# Antibody mutations against a PepSY-like protein

The target is a PepSY-like domain-containing protein from Vaginella massiliensis, and the binder is an antibody Fv.

Target: MKLKNAILGFAIMLGANAFAQKTTVATSELPESARTFIVNNFGKNKIAHATKESKMGRLKEYKVYLNNGTKIEFDANGNWEEIDAKQKAVPNKIIPQKIVNHVKKAFPRAKIVKIERDRKGFDVELSNGLDLKFNPQADFLRIED

Starting design: VH: QVQLQHSGGGLEQPGGSLRISCAASGFSVSSKDMSWVRQAPGKGLQWVSTIKSSRGRTHYADSVRGRFTVSRDTSKNMVYLQMNSLRVEDTALYYCVKVTSIGYFWGQGTLVTVSS VL: DIQMTQSPATLSVSPGETVTLSCRASQSILRYAAWYRHKAGQAPMILVSGLSGRQSGAPARFSGSGYGTEFTLTITSLQSEDFAVYYCLQDFDDPWTFGQGTKVEVK

A model of the two together, with the target as the first chain:
């Protein structure tokens, strides 16, 4: 039995276990909930590029890049997880009102340029570089310096 | 003032392991995306890996996926790159980079040399 | 992955000259290219980006332009500290990718 064949098989298996697969997707391949969300909140902006990422054959996320530079990440079910508007404000309609109100009061000259969410709550980045953390009920927790 | 201090570089043999570190001051390593970027001798820069701010999601260049692991310790305000199964082509000056909406902030780097 | 291709590889010039460096992306990255200067023994210095324009601390003699796939860095009135290697990069999509560099050296 050749050592060469055993080494090759082992290397392939290790690579497959660690490899995340990123592929381009057409707009029609996005979940309907993701397409609807984009139309409702970013309707004047066209999708410039979209990808999906799988890990070990399981779909993990979609990334959508709009023609204004905004990036939106969705989970496998088409629920948004991250909106990165670069230097533009994330539309307030998307953001929990408690978060909008807190930022307006505490940082009236800043915009919310990035928002992430998960089961632990919300992370918000402001145009001045500060990061704010909120719990799942959108109550303010702290500033991350 | 943002500062990024590197440590842990050195000489290793092919197939070996090494952990390099980046100590941050002036900000929390969990508040921003943190990236590793490297420059091999006589070559340009190459992105290696990123750890995302809040959820700690990690991303890797194809050339290191499965061999390198980026992590952080918020209590010590450290970012780590665990490098396993080292190859000669991993020889480079490694930088950690703070990623923000207002710019990129780089440390001075730490040298990793892989040779037999 | 998005490839970034710089030209020229090396540029020999005298102090005080104005130079233009070029970078091409393998696909559209809108305006999201950035340029940095790297001097040996120092951390890279970001000069300009499509994200935020000229960076705080970057001298006014540096300006960037471009959209889509073609990008330039212009350096007016080269100073002694400008003899270095210049890189373009894209941060439009993961992974970040870097050009191979343009070395600006004294004639």
């Amino acid at each position: 039995m050749k050592l060469k064949n055993a080494i090759l098989g082992f290397a392939i298996m290790l690579g497959a276990n660690a490899f995340a697969q990123k592929t381009t997707v057409a707009t029609s391949e996005l979940p309907e909930s993701a397409r609807t969300f984009i139309v409702n909140n970013f309707g004047k902006n066209k999708i410039a590029h979209a990808t999906k990422e799988s890990k070990m054959g399981r779909l993990k996320e979609y990334k959508v890049y709009l023609n204004n530079g905004t990036k939106i990440e969705f989970d496998a079910n088409g629920n948004w997880e991250e909106i990165d508007a670069k230097q533009k404000a994330v539309p307030n309609k998307i953001i929990p009102q408690k978060i909008v109100n807190h930022v307006k009061k505490a940082f009236p000259r800043a915009k919310i340029v990035k928002i992430e969410r998960d089961r632990k709550g919300f992370d918000v980045e402001l145009s001045n570089g500060l990061d704010l953390k909120f719990n799942p009920q959108a109550d303010f927790l702290r500033i991350e310096d | 003032q943002v500062q990024l201090q590197h440590s842990g570089g050195g000489l290793e043999q092919p197939g070996g392991s090494l952990r390099i570190s980046c100590a941050a001051s002036g900000f929390s390593v969990s508040s921003k995306d943190m990236s590793w970027v490297r420059q091999a001798p006589g070559k340009g820069l190459q992105w290696v890996s990123t750890i995302k701010s809040s959820r700690g999601r990690t991303h890797y260049a194809d050339s290191v996926r499965g061999r390198f692991t980026v992590s952080r310790d918020t209590s010590k305000n450290m970012v780590y790159l665990q490098m396993n199964s080292l190859r000669v082509e991993d020889t480079a000056l490694y930088y950690c980079v703070k990623v923000t909406s207002i710019g990129y902030f780089w440390g001075q780097g730490t040298l990793v040399t892989v040779s037999s | 992955d998005i490839q970034m291709t710089q030209s020229p590889a090396t540029l020999s010039v005298s102090p005080g000259e104005t130079v233009t460096l070029s970078c091409r992306a393998s696909q559209s990255i809108l305006r999201y290219a950035a340029w940095y200067r790297h001097k040996a023994g120092q951390a890279p210095m970001i000069l300009v980006s499509g994200l935020s324009g000229r960076q705080s601390g970057a001298p006014a003699r540096f300006s960037g332009s471009g959209y889509g796939t073609e990008f330039t860095l212009t350096i007016t009135s080269l100073q002694s500290e400008d003899f270095a290697v210049y890189y373009c990069l894209q941060d439009f999509d993961d992974p970040w990718t870097f050009g191979q560099g343009t070395k600006v050296e004294v004639k």

Heavy- and light-chain residues carry the prefixes H: and L:, with each chain numbered sequentially. Target residues have no prefix. All structures and binding outcomes here are computed, not measured.

The starting design sits across the target's charged strands. CDR-H2 faces Glu61, Glu73 and Glu82, CDR-H1 reaches Asp131, and CDR-H3 hydrogen-bonds to Glu125. The light chain covers Tyr65 and the loops around Asn68 and Lys86. Each step mutates the parent, the best design so far.

## CDR-H2 and the CDR3 loops

Step 1. What does L:Pro95→Ala do in CDR-L3?

Result: Predicted affinity is higher, and this becomes the parent. Either residue only grazes Lys22. Elsewhere, H:His59 settles against Lys63 and the L:Phe92 backbone bonds to Lys86, while three hydrogen bonds disappear. Removing proline may let the loop reseat.

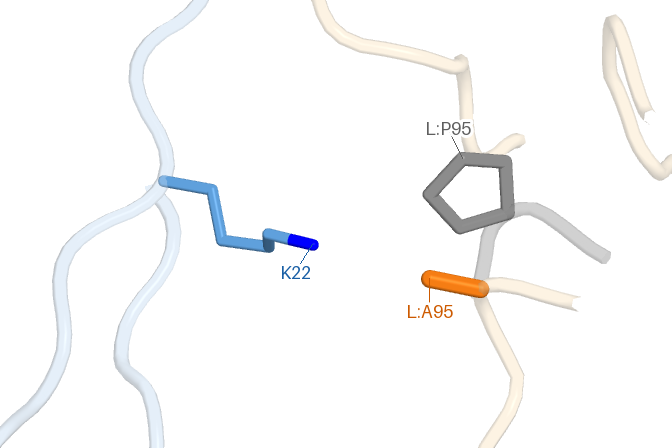
L:Pro95→Ala beside Lys22, with the old side chain gray, the new one orange and target residues blue. Here and below, any dashes link polar atoms that lie close in one sampled model; only those that persist from model to model count as bonds in the text.

Step 2. How does H:Lys52→Val fare in CDR-H2?

Result: It scores level with the parent, which stays. Lysine bridges to Glu82 but lies near Lys71 and Lys114. Valine gives up both attraction and repulsion, which may cancel.

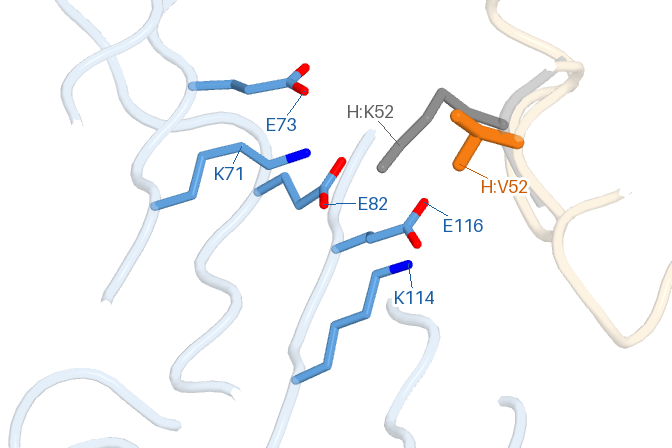
H:Lys52→Val with Lys71, Glu82 and Lys114.

Step 3. What follows from H:Thr100→Ser + L:Leu51→Phe, in CDR-H3 and CDR-L2?

Result: The pair is predicted to stabilize the complex and is carried forward. Position 100 remains peripheral to Glu125. Leucine rests on Lys86, whereas phenylalanine only brushes Gln87. These contacts do not explain the gain.

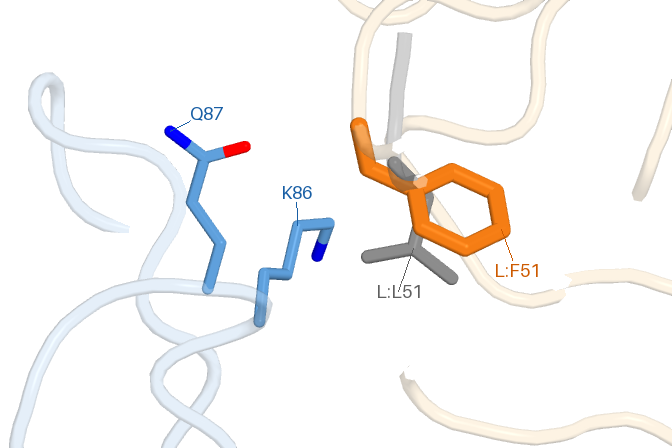
L:Leu51→Phe near Lys86 and Gln87.

Step 4. What about H:Arg57→Lys + L:Phe92→Val, in CDR-H2 and CDR-L3?

Result: The design scores far below the parent and is dropped. No reliable binding arrangement emerges. In the parent, arginine bridges Glu61 and Glu73, and phenylalanine lies against His49 and Tyr65. Shortening either side chain could be responsible.

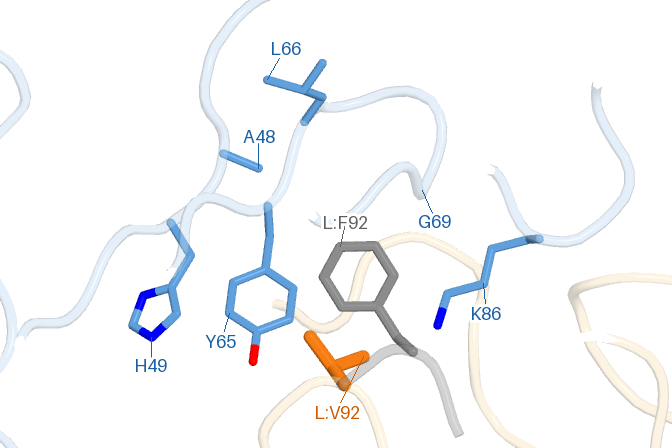
L:Phe92→Val with His49, Tyr65 and Lys86.

Step 5. How does H:Lys52→Gln + L:Phe92→Met compare?

Result: It is a better predicted binder and the new parent. Glutamine gives up the Glu82 bridge and the repulsion from nearby lysines. Methionine preserves the packing on His49 and Tyr65, while its backbone bond moves from Lys86 to Lys71. The antibody shifts, adding bridges from H:Arg55 to Glu61 and H:Arg57 to Glu53. Neither mutation can be credited alone.

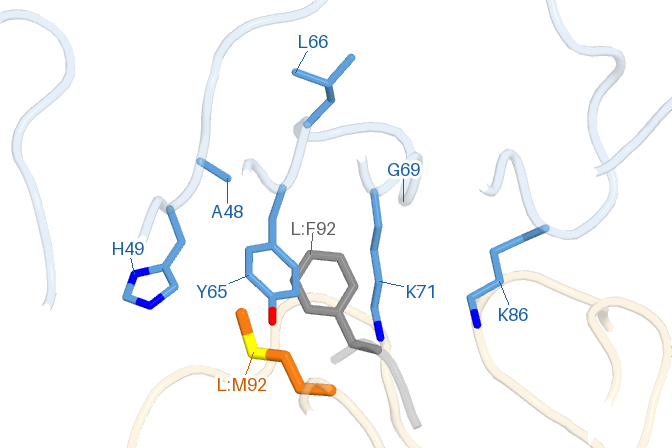
L:Phe92→Met with His49, Tyr65 and Lys71.

Step 6. What happens with H:Gln52→Arg?

Result: Predicted affinity rises, and arginine is kept. Glutamine hardly reaches Glu73, while arginine bridges both Glu73 and Glu82. Its long, forked side chain can engage two carboxylates. That apparently outweighs the nearby positive charges of Lys63 and Lys114 and the loss of the two bridges gained in step 5.

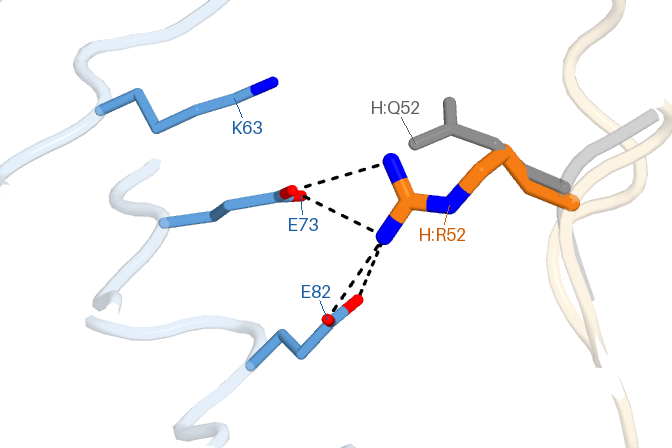
H:Gln52→Arg with Lys63, Glu73 and Glu82.

Step 7. What does H:Ser101→Arg do in CDR-H3?

Result: Predicted affinity is about the same, so serine stays. Serine hydrogen-bonds to Glu125 and, through its backbone, Gln87. Arginine bridges Asp84 and Glu125 and lies against Val113, but light-chain contacts with Asn68 and Lys71 are lost, possibly offsetting this.

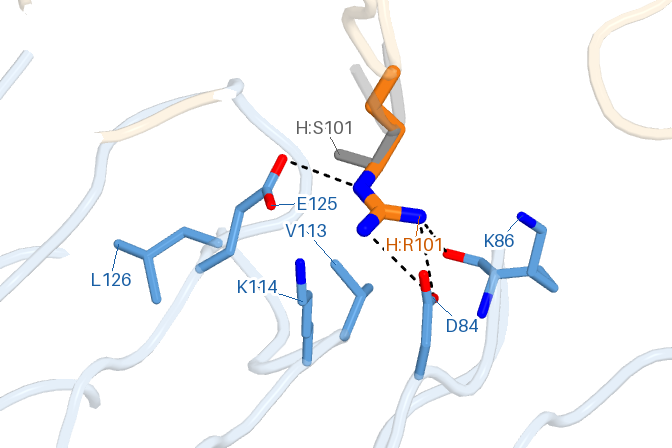
H:Ser101→Arg with Asp84, Val113 and Glu125.

## The CDR1 and CDR2 loops

Step 8. How does H:Lys32→Arg + L:Ala33→Phe + L:Met92→Phe fare, across CDR-H1, CDR-L1 and CDR-L3?

Result: It scores above the parent and replaces it. H:Arg32 retains lysine's bridges to Glu125 and Asp131 and its bond to the Gly129 backbone, adding packing against Glu125. Neither residue at L:33 makes lasting target contact. L:Phe92 still covers His49 and Tyr65 but lacks the Lys71 bond. As the antibody repositions, H:Arg52 exchanges Glu82 for Glu53 and Glu61, and H:Ser54 bonds to Glu73. Each mutation's share is unknown.

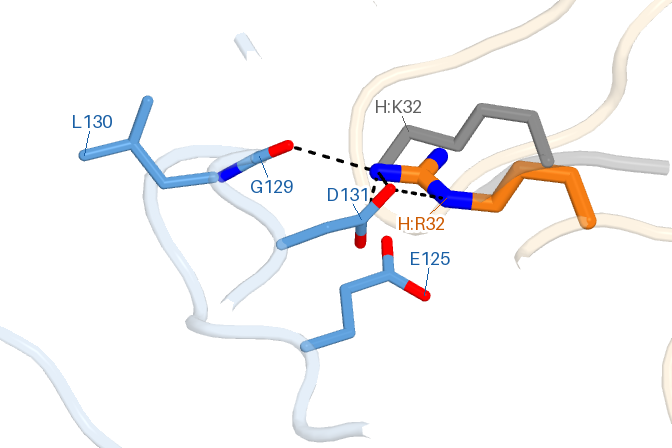
H:Lys32→Arg with Glu125, Gly129 and Asp131.

Step 9. What is the effect of H:Arg57→Asn?

Result: Predicted binding barely changes, and the parent stands. Arginine's bridge to Glu61 and bond to the Lys60 backbone give way to a hydrogen bond and packing with Glu53. H:Arg55 picks up the Lys60 bond, so positive charge at 57 seems dispensable in this parent.

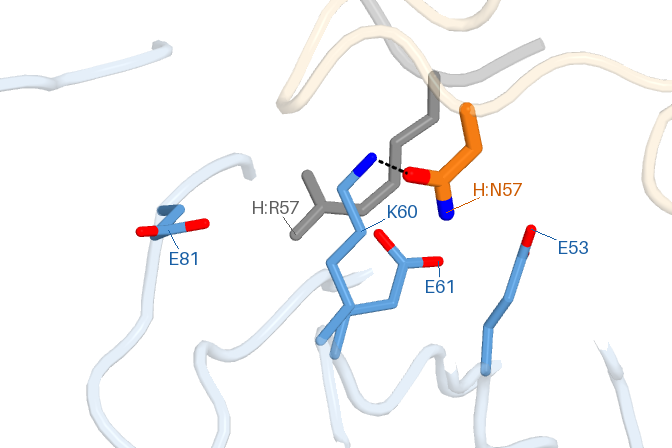
H:Arg57→Asn with Glu53, Lys60 and Glu61.

Step 10. What about L:Ser52→Gly in CDR-L2?

Result: This is a poorer predicted binder and is discarded. Both residues merely skim Gln87. Across the interface, H:Arg52 trades Glu53 and Glu61 for Glu82, and H:Ser54 loses Glu73. Glycine's flexibility may alter the seating, but the local contacts offer no explanation.

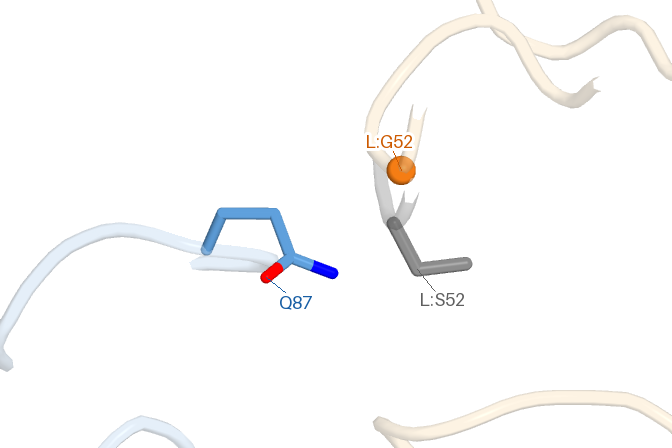
L:Ser52→Gly beside Gln87.

Step 11. How does L:Leu30→Ile compare in CDR-L1?

Result: The two score alike, and leucine remains. Both rest on Ala48, with isoleucine also reaching Gly69. This small patch appears to accept either hydrophobic shape.

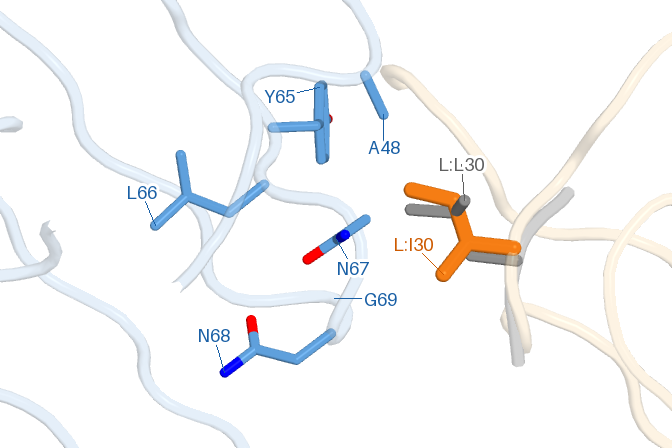
L:Leu30→Ile with Ala48 and Gly69.

## The charged loops and the rim

Step 12. What follows from H:Arg55→Thr + L:Ser52→Ala + L:Asp93→Asn, in CDR-H2, CDR-L2 and CDR-L3?

Result: Predicted affinity is lower, so none is kept. Threonine loses the Glu81 bridge, and alanine stays marginal to Gln87. Asparagine keeps the backbone bonds to Lys22 and Tyr65 but loses aspartate's bridges to Lys22 and Lys63, its His49 bond and its Tyr65 packing. Lost charge pairing is a plausible cause, though no mutation is isolated.

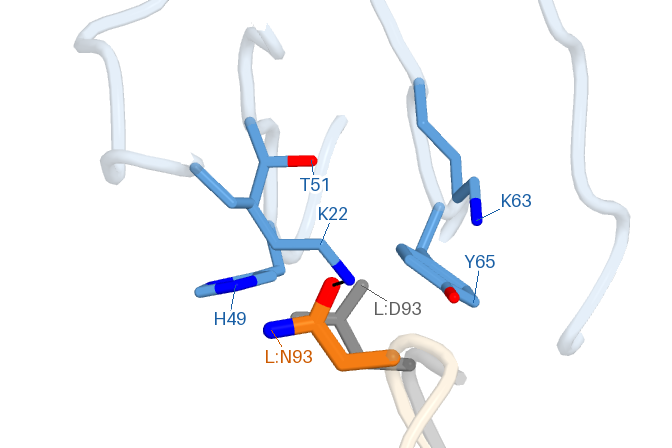
L:Asp93→Asn with Lys22, His49, Lys63 and Tyr65.

Step 13. What does H:Ser54→Lys + L:Asp94→Ser do, in CDR-H2 and CDR-L3?

Result: The pair is predicted to destabilize the complex and is set aside. Lysine bridges Asp118 but gives up serine's bonds to Glu73 and Glu116. L:Ser94 forfeits aspartate's bridges to Lys22 and Lys63, and H:Arg52 again trades Glu53 and Glu61 for Glu82. The new bridges apparently do not repay these losses.

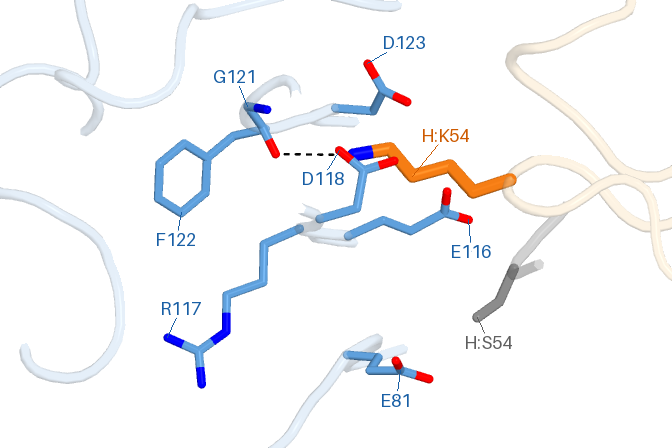
H:Ser54→Lys with Glu116, Asp118 and Asp123.

Step 14. How does H:Arg55→Tyr + H:Arg57→Trp fare?

Result: Predicted affinity is far lower, and the parent stays. Tyrosine hydrogen-bonds to Glu81 and tryptophan lies against Lys60 and Glu61, but both arginines' salt bridges vanish. Since asparagine is tolerated at 57, the cost may come from aromatic bulk or from removing both charges together.

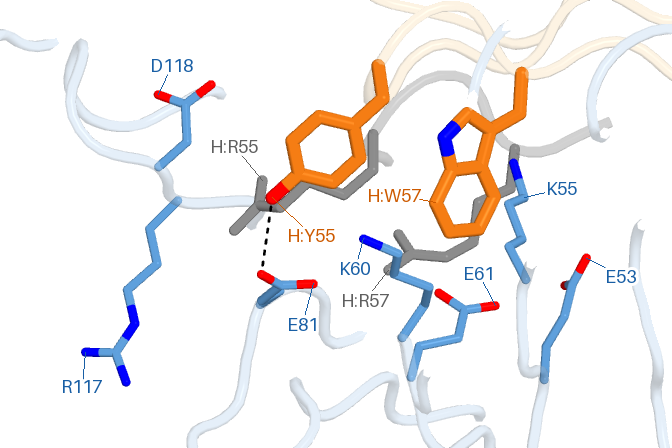
H:Arg55→Tyr + H:Arg57→Trp with Lys60, Glu61 and Glu81.

Step 15. What happens with H:Arg55→His?

Result: It is a comparable predicted binder, leaving the parent in place. Histidine still lies against Glu81 and replaces the salt bridge with a hydrogen bond. A close polar contact seems sufficient while the neighboring arginines remain.

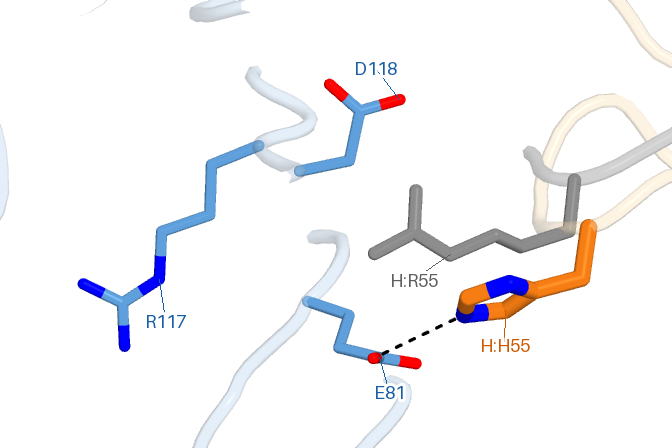
H:Arg55→His beside Glu81.

Step 16. What about H:Gly26→Ser + H:Phe27→Ile + L:Leu30→Gln, in the two CDR1 loops?

Result: The combination scores below the parent and is not adopted. H:Ser26 remains peripheral, while H:Ile27 gains packing on Asp145. Glutamine exchanges the Ala48 contact for bonds to the Leu66 and Gly69 backbones. H:Arg52 loses Glu53 and Glu61, and H:Ser54 loses Glu73. Altered loop shape or lost hydrophobic contact could contribute.

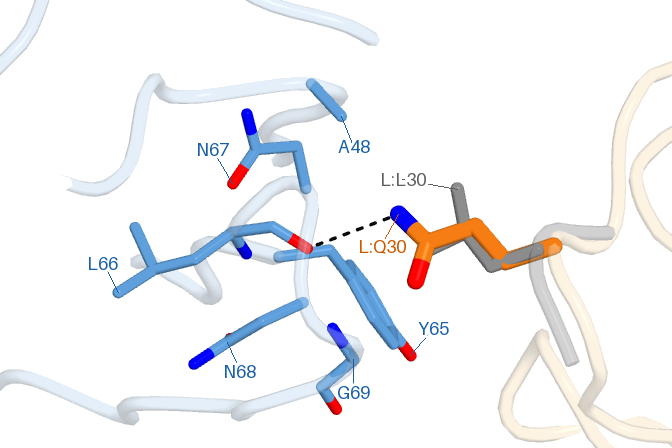
L:Leu30→Gln with Ala48, Leu66 and Gly69.

## The whole interface

The best design comes from step 8. It is a far better predicted binder than the start, with a confidently modelled interface. Its net mutations are H:Lys32→Arg + H:Lys52→Arg + H:Thr100→Ser + L:Ala33→Phe + L:Leu51→Phe + L:Pro95→Ala.

Final design: VH: QVQLQHSGGGLEQPGGSLRISCAASGFSVSSRDMSWVRQAPGKGLQWVSTIRSSRGRTHYADSVRGRFTVSRDTSKNMVYLQMNSLRVEDTALYYCVKVSSIGYFWGQGTLVTVSS VL: DIQMTQSPATLSVSPGETVTLSCRASQSILRYFAWYRHKAGQAPMILVSGFSGRQSGAPARFSGSGYGTEFTLTITSLQSEDFAVYYCLQDFDDAWTFGQGTKVEVK

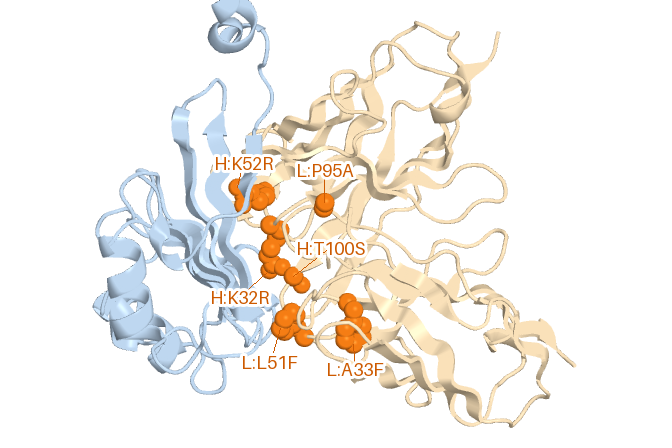
The final complex, with the target pale blue, the binder pale orange and side chains that differ from the start as orange spheres.

The predictions favor a positive CDR-H2 against the target's glutamates. Arginine at H:52 reaches Glu53, Glu61 and Glu73, and the poorer designs from step 10 onward all lose its Glu53 bridge. H:55 and H:57 each tolerate a neutral polar replacement, histidine and asparagine respectively. H:Arg32 pairs with Glu125 and Asp131, while serines at H:54 and H:101 supply hydrogen bonds.

On the light chain, the predictions favor aspartates at L:93 and L:94 facing Lys22 and Lys63, phenylalanine or methionine at L:92 over His49 and Tyr65, and leucine or isoleucine at L:30 on Ala48. These preferences rest partly on combined mutations.

They argue against glycine at L:52, against H:Tyr55 together with H:Trp57, and against H:Lys57 together with L:Val92. Combinations that neutralize either CDR-L3 aspartate are also disfavored. Extra salt bridges alone, as at H:101, need not raise predicted affinity.